Researcher: The target is a bacterial protein with a 2Fe-2S ferredoxin domain, and its sequence is MPKIHFLPMDVTVEVEPGTTVLEACEEHGIHLEHACEGSLACSTCHVIVRKGFNDLEPASDEEEDMLDQAWGLTPTSRLGCQVVAYDDLEVEIPSQTRNIDADALRAKLREKGIKR

The binder is a nanobody, numbered sequentially along its chain, and it starts as EVQLAESGGGLVEPGGSLRLSCAASGRTSHLRVLGWGRQAPGKQRELVATIWRGGTANYVDSVKGRFTISRDNAKNTVYLQMNSLKPEDTAVYYCNAPEYDNDGGEYDSWGQGTQVTVSS

Here is the predicted structure of the unmutated complex.
């Protein structure tokens, strides 16, 4: 069964294959905002995929458009309602989906040095 | 996976302008960030500007107010409008797309480069 490791709370859950990240959060008591109940009408279920990103089904244009509105967007961000677990994932839940800060901008600026 | 092709370089006098273009092809469905870097003779390559799919742009201080990055998501194309060019801007300019592996590793794809020469 796929395992999803949630950060920053450092919790790992096992789910049936085909379970979305949002469903996994609901089933295991992990708080993830989901104002539109997975209907692609909001970006509140924004998560950051830390491991397993390239094995996921690519985000649709509709998901990408909604992600553009998410606070703290990263290059491996997805909407938790659209990420389906078939293999192990590591996912970070952003702490500040309502309170955007400069961290995403600072991360982009750090790329100018091509650092590890 | 992604191929990047730059154009628009050339020779221009100080104070002049050039517009660079970069067409992305291949695996383009997840290009959230595109950018431009440059490498002057004898120097390390430096990132100059980046732009997110949603339009947010970032610049290094040395080009702020003179360079403008933009993108056309429908064409998978990124542009760099360079105004008020100085001899210090002479470099090969490279299009950039960061890519990511499954373990969270980041690597960059770069184009072949286009020469920009600013000289009187």
């Amino acid at each position: 069964m796929p395992k999803i490791h949630f950060l920053p709370m450092d919790v790992t859950v096992e789910v049936e294959p085909g379970t979305t990240v949002l469903e996994a959060c609901e089933e295991h008591g992990i708080h993830l905002e989901h104002a539109c109940e997975g209907s692609l009408a909001c970006s509140t279920c924004h998560v950051i995929v830390r491991k397993g990103f390239n094995d996921l089904e690519p985000a649709s244009d509709e998901e990408e458009d909604m992600l553009d509105q998410a606070w703290g967007l990263t290059p491996t961000s997805r909407l938790g309602c659209q990420v389906v677990a078939y293999d192990d994932l590591e996912v970070e839940i952003p702490s500040q989906t309502r309170n955007i800060d400069a961290d995403a901008l600072r991360a982009k600026l750090r790329e100018k040095g091509i650092k590890r | 996976e992604v191929q990047l092709a730059e154009s628009g370089g050339g020779l221009v006098e100080p104070g002049g302008s050039l517009r660079l273009s970069c067409a992305a092809s291949g695996r383009t469905s997840h290009l959230r960030v595109l950018g431009w870097g440059r490498q002057a003779p004898g120097k390390q390559r430096e990132l100059v500007a980046t732009i997110w799919r949603g339009g947010t742009a970032n610049y290094v201080d040395s080009v702020k107010g003179r360079f403008t990055i933009s993108r056309d998501n429908a064409k998978n194309t990124v542009y760099l409008q360079m105004n008020s060019l100085k001899p210090e801007d002479t470099a090969v300019y490279y299009c950039n797309a960061p890519e990511y592996d499954n373990d969270g590793g980041e690597y960059d794809s770069w184009g072949q480069g286009t020469q920009v020469t600013v000289s009187s």

Where is the site?

Modeller: Mainly between target residues 50 and 77. It includes an acidic helical stretch with Glu64, Asp65 and Asp68, a loop from Leu73 to Thr76, and the region from Phe53 to Pro58. The structures are all computed, and the effect of each change is inferred from how a prediction model rates the interface, so nothing here is measured.

Researcher: What does the mutant Arg32Ser/Asn102His do, in CDR1 and CDR3?

Modeller: The modelled interface deteriorates, and no reliable pose emerges. In the starting design, Arg32 forms a salt bridge with target Glu64 and hydrogen bonds to the target backbone at Pro75 and Ser77, which serine is probably too short to reach. Asn102 hydrogen bonds along target Gly52 to Asp55, so either loss could matter.

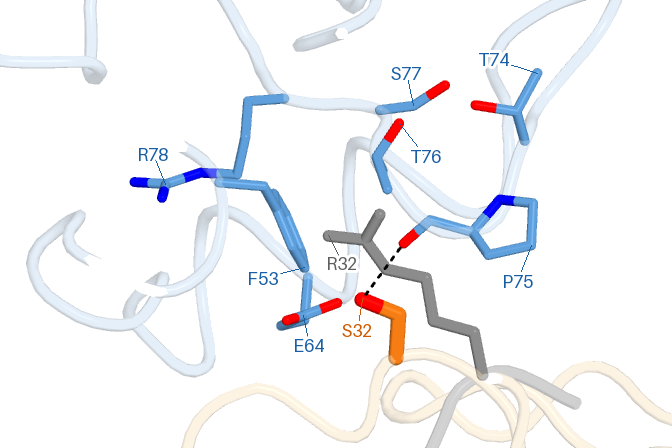
Arg32Ser near target Glu64, Pro75 and Ser77, with the old side chain gray, the new one orange and target residues blue. Each close-up shows one of several predicted models, with close polar atoms joined by dashes; the discussion ignores those that don't recur across predictions.

Researcher: And Arg27Lys/Asn102Gly, in the same loops?

Modeller: Predicted affinity decreases relative to the start, with no dependable placement. Arg27 only grazes target Asn54, and lysine keeps its charge. I suspect glycine more, since it removes the hydrogen-bonding amide of Asn102 and loosens the loop.

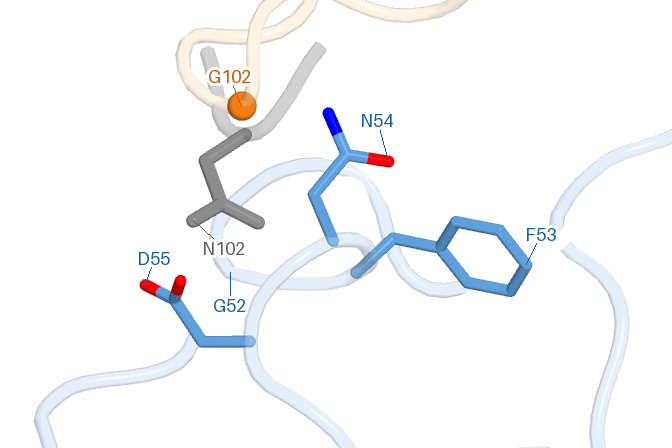
Asn102Gly beside target Gly52, Phe53, Asn54 and Asp55.

Researcher: What about Thr50Ser/Arg53Ile in CDR2?

Modeller: That pair is predicted to be harmful, leaving the pose uncertain. Thr50 rests against target Lys108, while Arg53 forms salt bridges with target Asp65 and Asp68. Isoleucine offers that acidic helix no positive charge, which may be the greater cost.

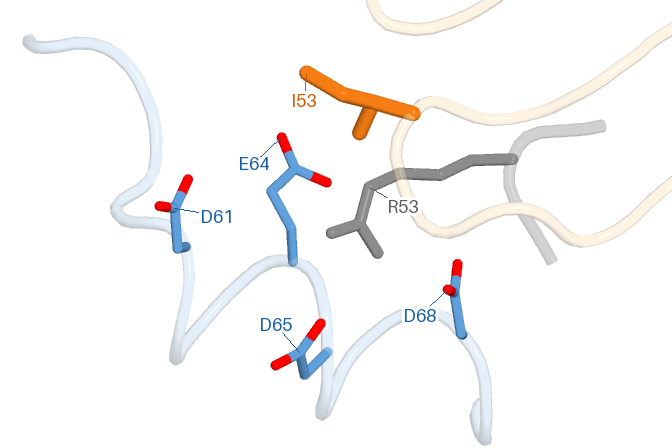
Arg53Ile facing target Glu64, Asp65 and Asp68.

Researcher: How does Tyr100Arg/Asn102Gly fare in CDR3?

Modeller: It is inferior to the start by the score and cannot be placed reliably. The Tyr100 ring lies on target Pro75 and Thr76, an uncharged surface that may suit arginine poorly. The Asn102 side chain goes too, so the causes are entangled.

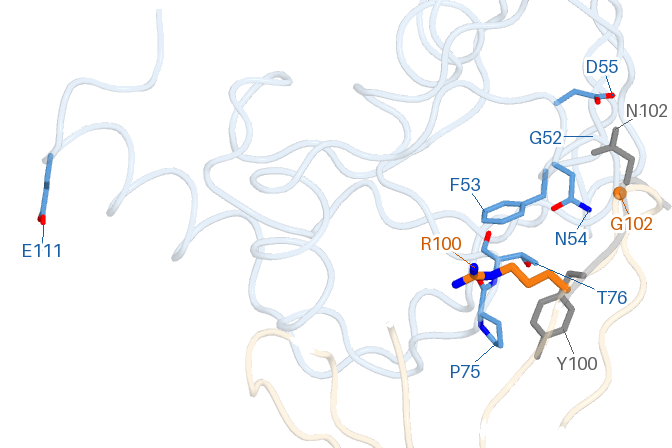
Tyr100Arg/Asn102Gly with target Gly52 to Asp55, Pro75 and Thr76.

Researcher: Take Val33Ala in CDR1 with Asn102Leu.

Modeller: The modelled interaction gets weaker, without a trustworthy pose. Val33 merely brushes target Pro75 and Lys108. Leucine is close to asparagine in size, but its side chain cannot hydrogen bond to the target around Asn54 and Asp55, a plausible explanation.

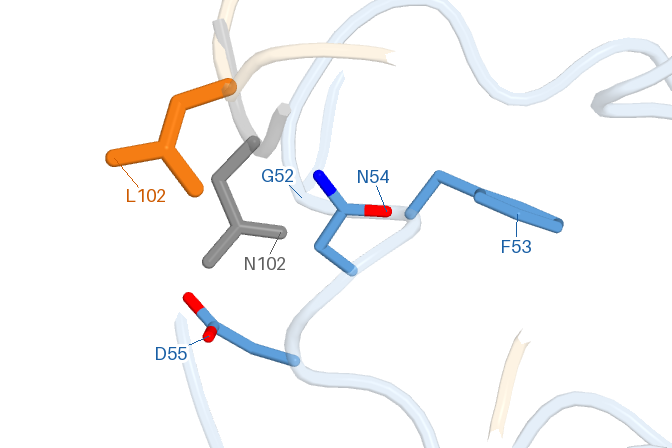
Asn102Leu next to target Asn54 and Asp55.

Researcher: What happens with Pro98Gln/Tyr100Asp in CDR3?

Modeller: Predicted affinity falls below that of the start, and the pose is unresolved. Pro98 hardly meets target Lys108, though it may stiffen its own loop. Aspartate replaces the ring covering target Pro75 and Thr76 with a small charged group that is costly to shield from water.

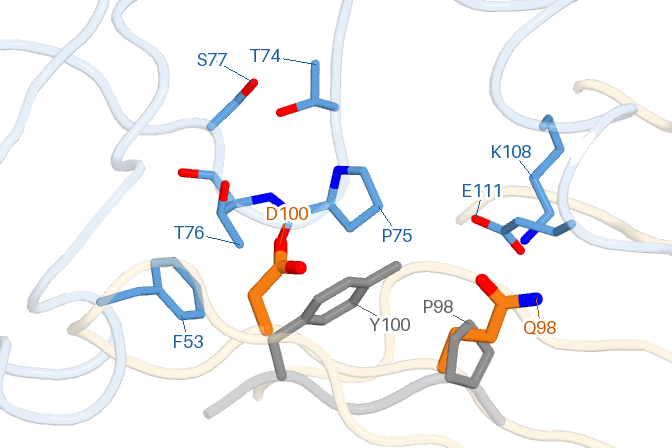
Pro98Gln/Tyr100Asp laid onto the earlier design's pose, near target Pro75, Thr76 and Lys108.

Researcher: And Trp52Phe/Thr56Lys in CDR2?

Modeller: The modelled interface improves, making this the best design so far. Phe52 keeps tryptophan's packing on target Leu73 and Thr74 but gives up Pro75. Thr56 had no stable contact, whereas Lys56 lies against target Asp68 and bonds to it through the binder backbone.

The pose also shifts. The binder's Gly55 gains a backbone hydrogen bond to target Asp68, and His30 engages target Asn54 and Leu56, while Arg53 loses its salt bridge to target Asp65. The gain may come from this reseating as a whole.

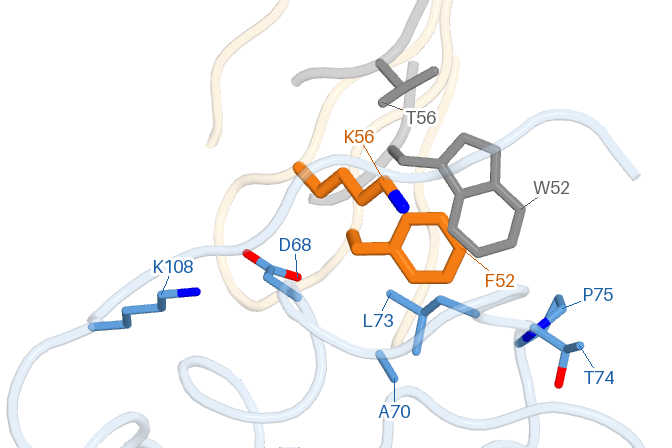
Trp52Phe/Thr56Lys with target Asp68, Leu73, Thr74 and Pro75.

Researcher: From that design, what does Phe52Trp/Tyr100Asn give?

Modeller: A weaker modelled interaction and no settled pose. Phe52 sits on target Leu73 and Thr74, as tryptophan did at the start. That makes me lean toward Asn100 as the cause, being small and polar where tyrosine covered target Pro75 and Thr76.

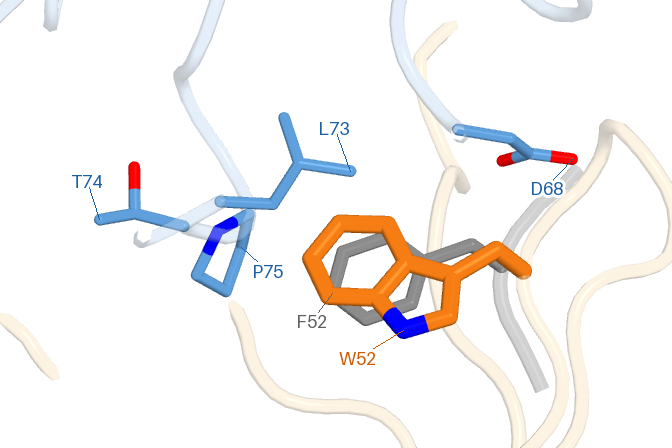
Phe52Trp beside target Leu73, Thr74 and Pro75.

Researcher: What about Val33Gln/Tyr100Val, in CDR1 and CDR3?

Modeller: Predicted affinity increases, and both changes carry forward. Gln33 packs against target Pro75 as valine did. Val100 keeps the backbone hydrogen bond to target Asn54 and the contact with Thr76, while trading Pro75 for Phe53, so a compact nonpolar group seems sufficient here.

The binder's Arg32 also gains packing on target Phe53 and Glu64 and a bond to the Thr74 backbone, and is no longer close to the like-charged target Arg78. Asn102, meanwhile, loosens its hold on the target.

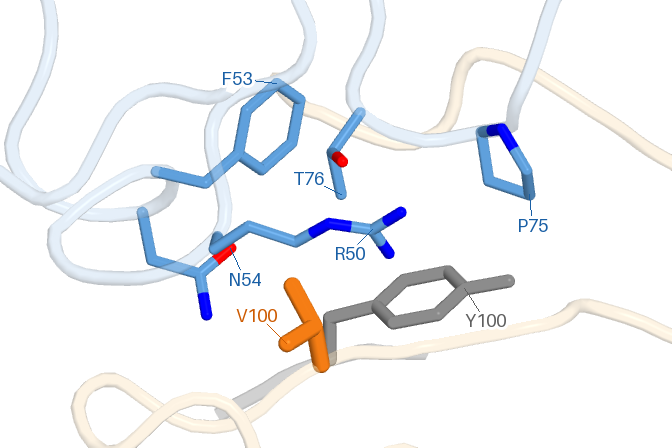
Tyr100Val near target Phe53, Asn54, Pro75 and Thr76.

Researcher: How does Asp101Thr/Asn102Leu in CDR3 compare?

Modeller: By the score it is inferior to the best design so far. Asp101 and Asn102 only skim the target around Asn54, and their replacements make no lasting contact. Val100 also loses target Phe53, which suggests these polar neighbours help position the loop.

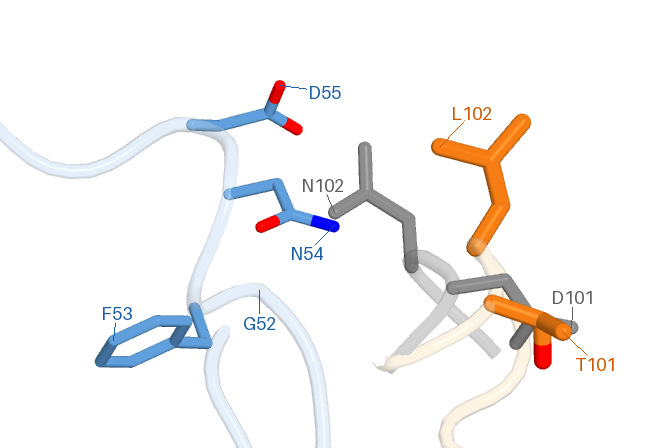
Asp101Thr/Asn102Leu alongside target Gly52 to Asp55.

Researcher: And Gly54Ala in CDR2 with Pro98His in CDR3?

Modeller: The modelled interface deteriorates sharply, and no credible pose remains. Gly54 lies just off target Glu64, Asp65 and Asp68, where a side chain might disturb the turn. Pro98 now rests on target Pro75, and histidine would alter both that fit and the loop's rigidity. Either could be responsible.

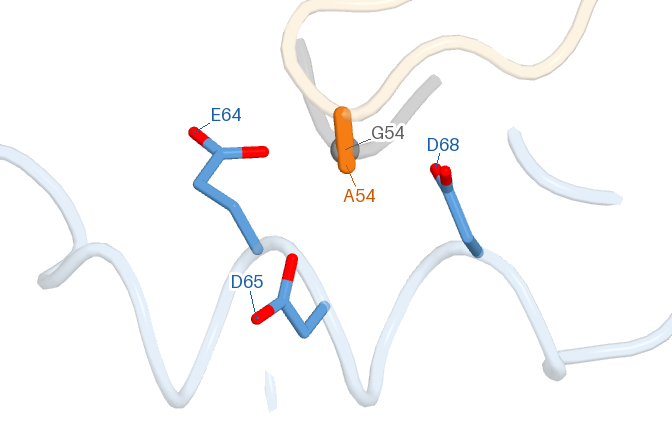
Gly54Ala near target Glu64, Asp65 and Asp68.

Researcher: What comes of Ser29Arg/Arg53Lys, in CDR1 and CDR2?

Modeller: The pair is predicted to be helpful and is kept. Ser29 scarcely reached target Pro58, whereas Arg29 packs against it and forms a salt bridge with target Glu57. Lys53 retains arginine's charge and its packing on target Glu64. The new salt bridge is the likelier reason, though neither change appears alone.

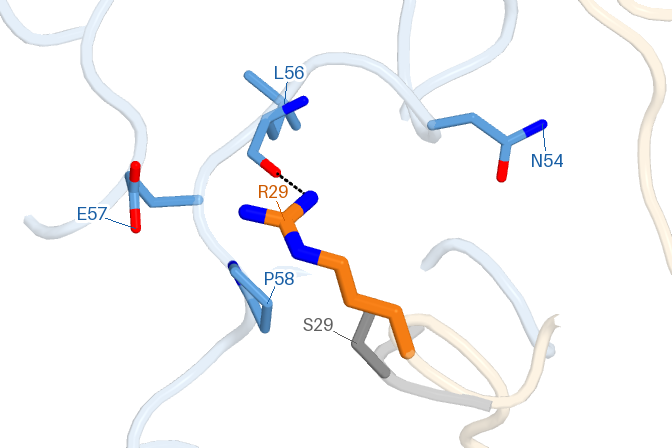
Ser29Arg with target Glu57 and Pro58.

Researcher: Consider Lys56Met in CDR2 with Gly104Glu in CDR3.

Modeller: Predicted affinity drops steeply. Met56 keeps the contacts with target Asp68 and adds Leu73, but lacks lysine's charge and its hydrogen bond to the target Ala70 backbone. Gly104 lightly touched target Arg50 and Lys51, yet glutamate forms no stable pair with either. Lost charge or lost loop flexibility may contribute, but the contacts don't fully explain so large a drop.

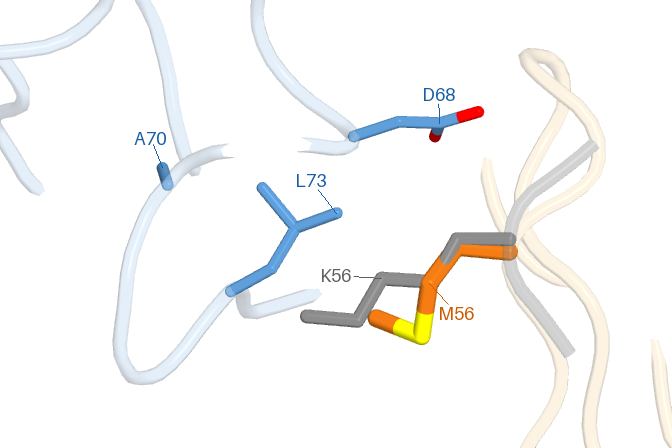
Lys56Met beside target Asp68, Ala70 and Leu73.

Researcher: What does Val100His/Gly104Ile do in CDR3?

Modeller: It is far inferior by the score, with no convincing placement. Histidine puts a polar ring where valine packs on target Phe53 and Thr76. Isoleucine adds a branched side chain where glycine passes target Arg50 and Lys51, and may restrict the loop's shape.

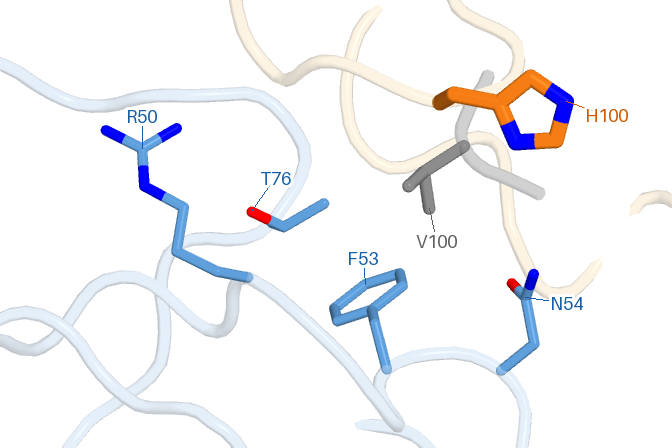
Val100His laid onto the earlier design's pose, near target Phe53, Asn54 and Thr76.

Researcher: And His30Ala/Lys53Arg, in CDR1 and CDR2?

Modeller: The modelled interaction gets much weaker, and the pose becomes unreliable. His30 lies against target Phe53, Asn54 and Pro58 and hydrogen bonds to the Leu56 backbone, a role alanine is too small to fill. Arg53 packed on target Glu64 in earlier designs just as lysine does, so losing histidine is the more probable cause.

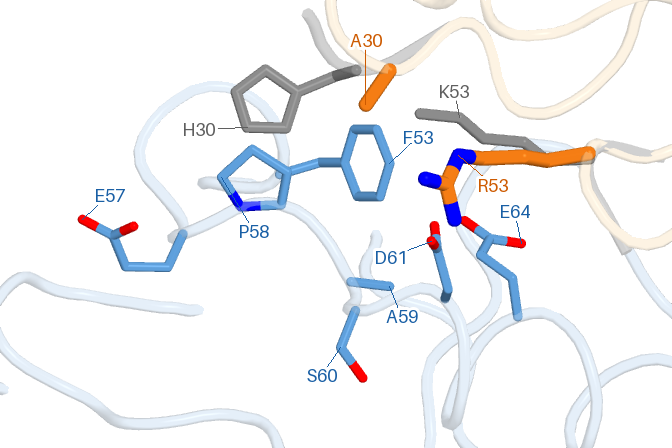
His30Ala/Lys53Arg laid onto the earlier design's pose, near target Phe53, Pro58 and Glu64.

Researcher: How about Glu106Ile/Tyr107Arg in CDR3?

Modeller: Predicted affinity rises, so this becomes the best design so far. Glu106 formed a salt bridge with target Arg50, while Ile106 packs on target Pro75 instead, and His30 gains a hydrogen bond to the target Asn54 backbone. Covering the proline may be worth more than that salt bridge. Neither residue at binder position 107 makes steady contact, though the added positive charge could suit this acidic target.

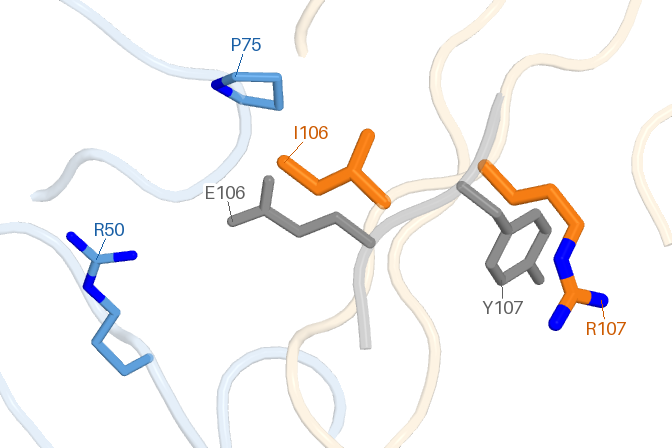
Glu106Ile/Tyr107Arg with target Arg50 and Pro75.

Researcher: What happens with Phe52Trp/Gly54Arg in CDR2?

Modeller: This mutant is predicted to be very harmful. Trp52 adds target Pro75 to the Leu73 and Thr74 contacts, and Arg54 forms salt bridges with target Asp61 and Asp65. However, the binder's Gly55 loses its backbone bond to target Asp68, and Arg32 stops packing on target Phe53 and Glu64. The added bulk seems to unsettle contacts worth more than the new ones.

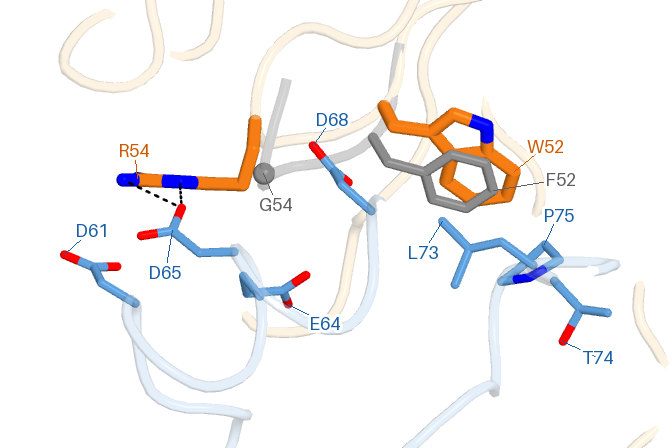
Phe52Trp/Gly54Arg with target Asp61, Asp65 and Leu73 to Pro75.

Researcher: Which design is best overall?

Modeller: The one carrying Ser29Arg/Val33Gln/Trp52Phe/Arg53Lys/Thr56Lys/Tyr100Val/Glu106Ile/Tyr107Arg. It is far superior to the start by the score, although its predicted interface is only moderately confident. Its sequence is EVQLAESGGGLVEPGGSLRLSCAASGRTRHLRQLGWGRQAPGKQRELVATIFKGGKANYVDSVKGRFTISRDNAKNTVYLQMNSLKPEDTAVYYCNAPEVDNDGGIRDSWGQGTQVTVSS

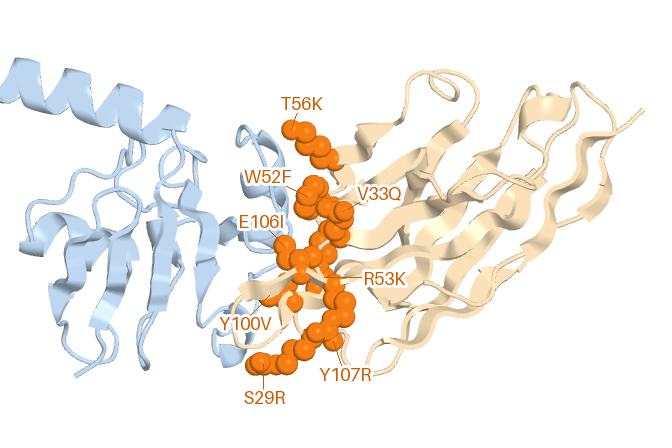
The whole final complex, with the target pale blue, the binder pale orange and side chains that differ from the start as orange spheres.

Researcher: So what does this target want from a binder?

Modeller: The predictions favor long, positive side chains facing its acidic residues: binder Arg29 at Glu57, Arg32 and Lys53 at Glu64, and Lys56 at Asp68. They also favor backbone hydrogen bonds, from binder positions 55 and 56 to target Asp68, and from His30 and Arg32 to the target's main chain.

The uncharged patches appear to want modestly sized nonpolar partners: binder Phe52 on Leu73 and Thr74, Val100 on Phe53 and Thr76, and Pro98 and Ile106 on Pro75.

In the binder, the predictions argue against shrinking His30 or Arg32, removing the positive charge at 53 or 56, replacing Asn102 or the glycines at 54 and 104, and putting arginine, aspartate, asparagine or histidine at 100. Every change came paired with another, so each preference is an inference. Extra salt bridges look worthwhile only when the existing contacts stay in place.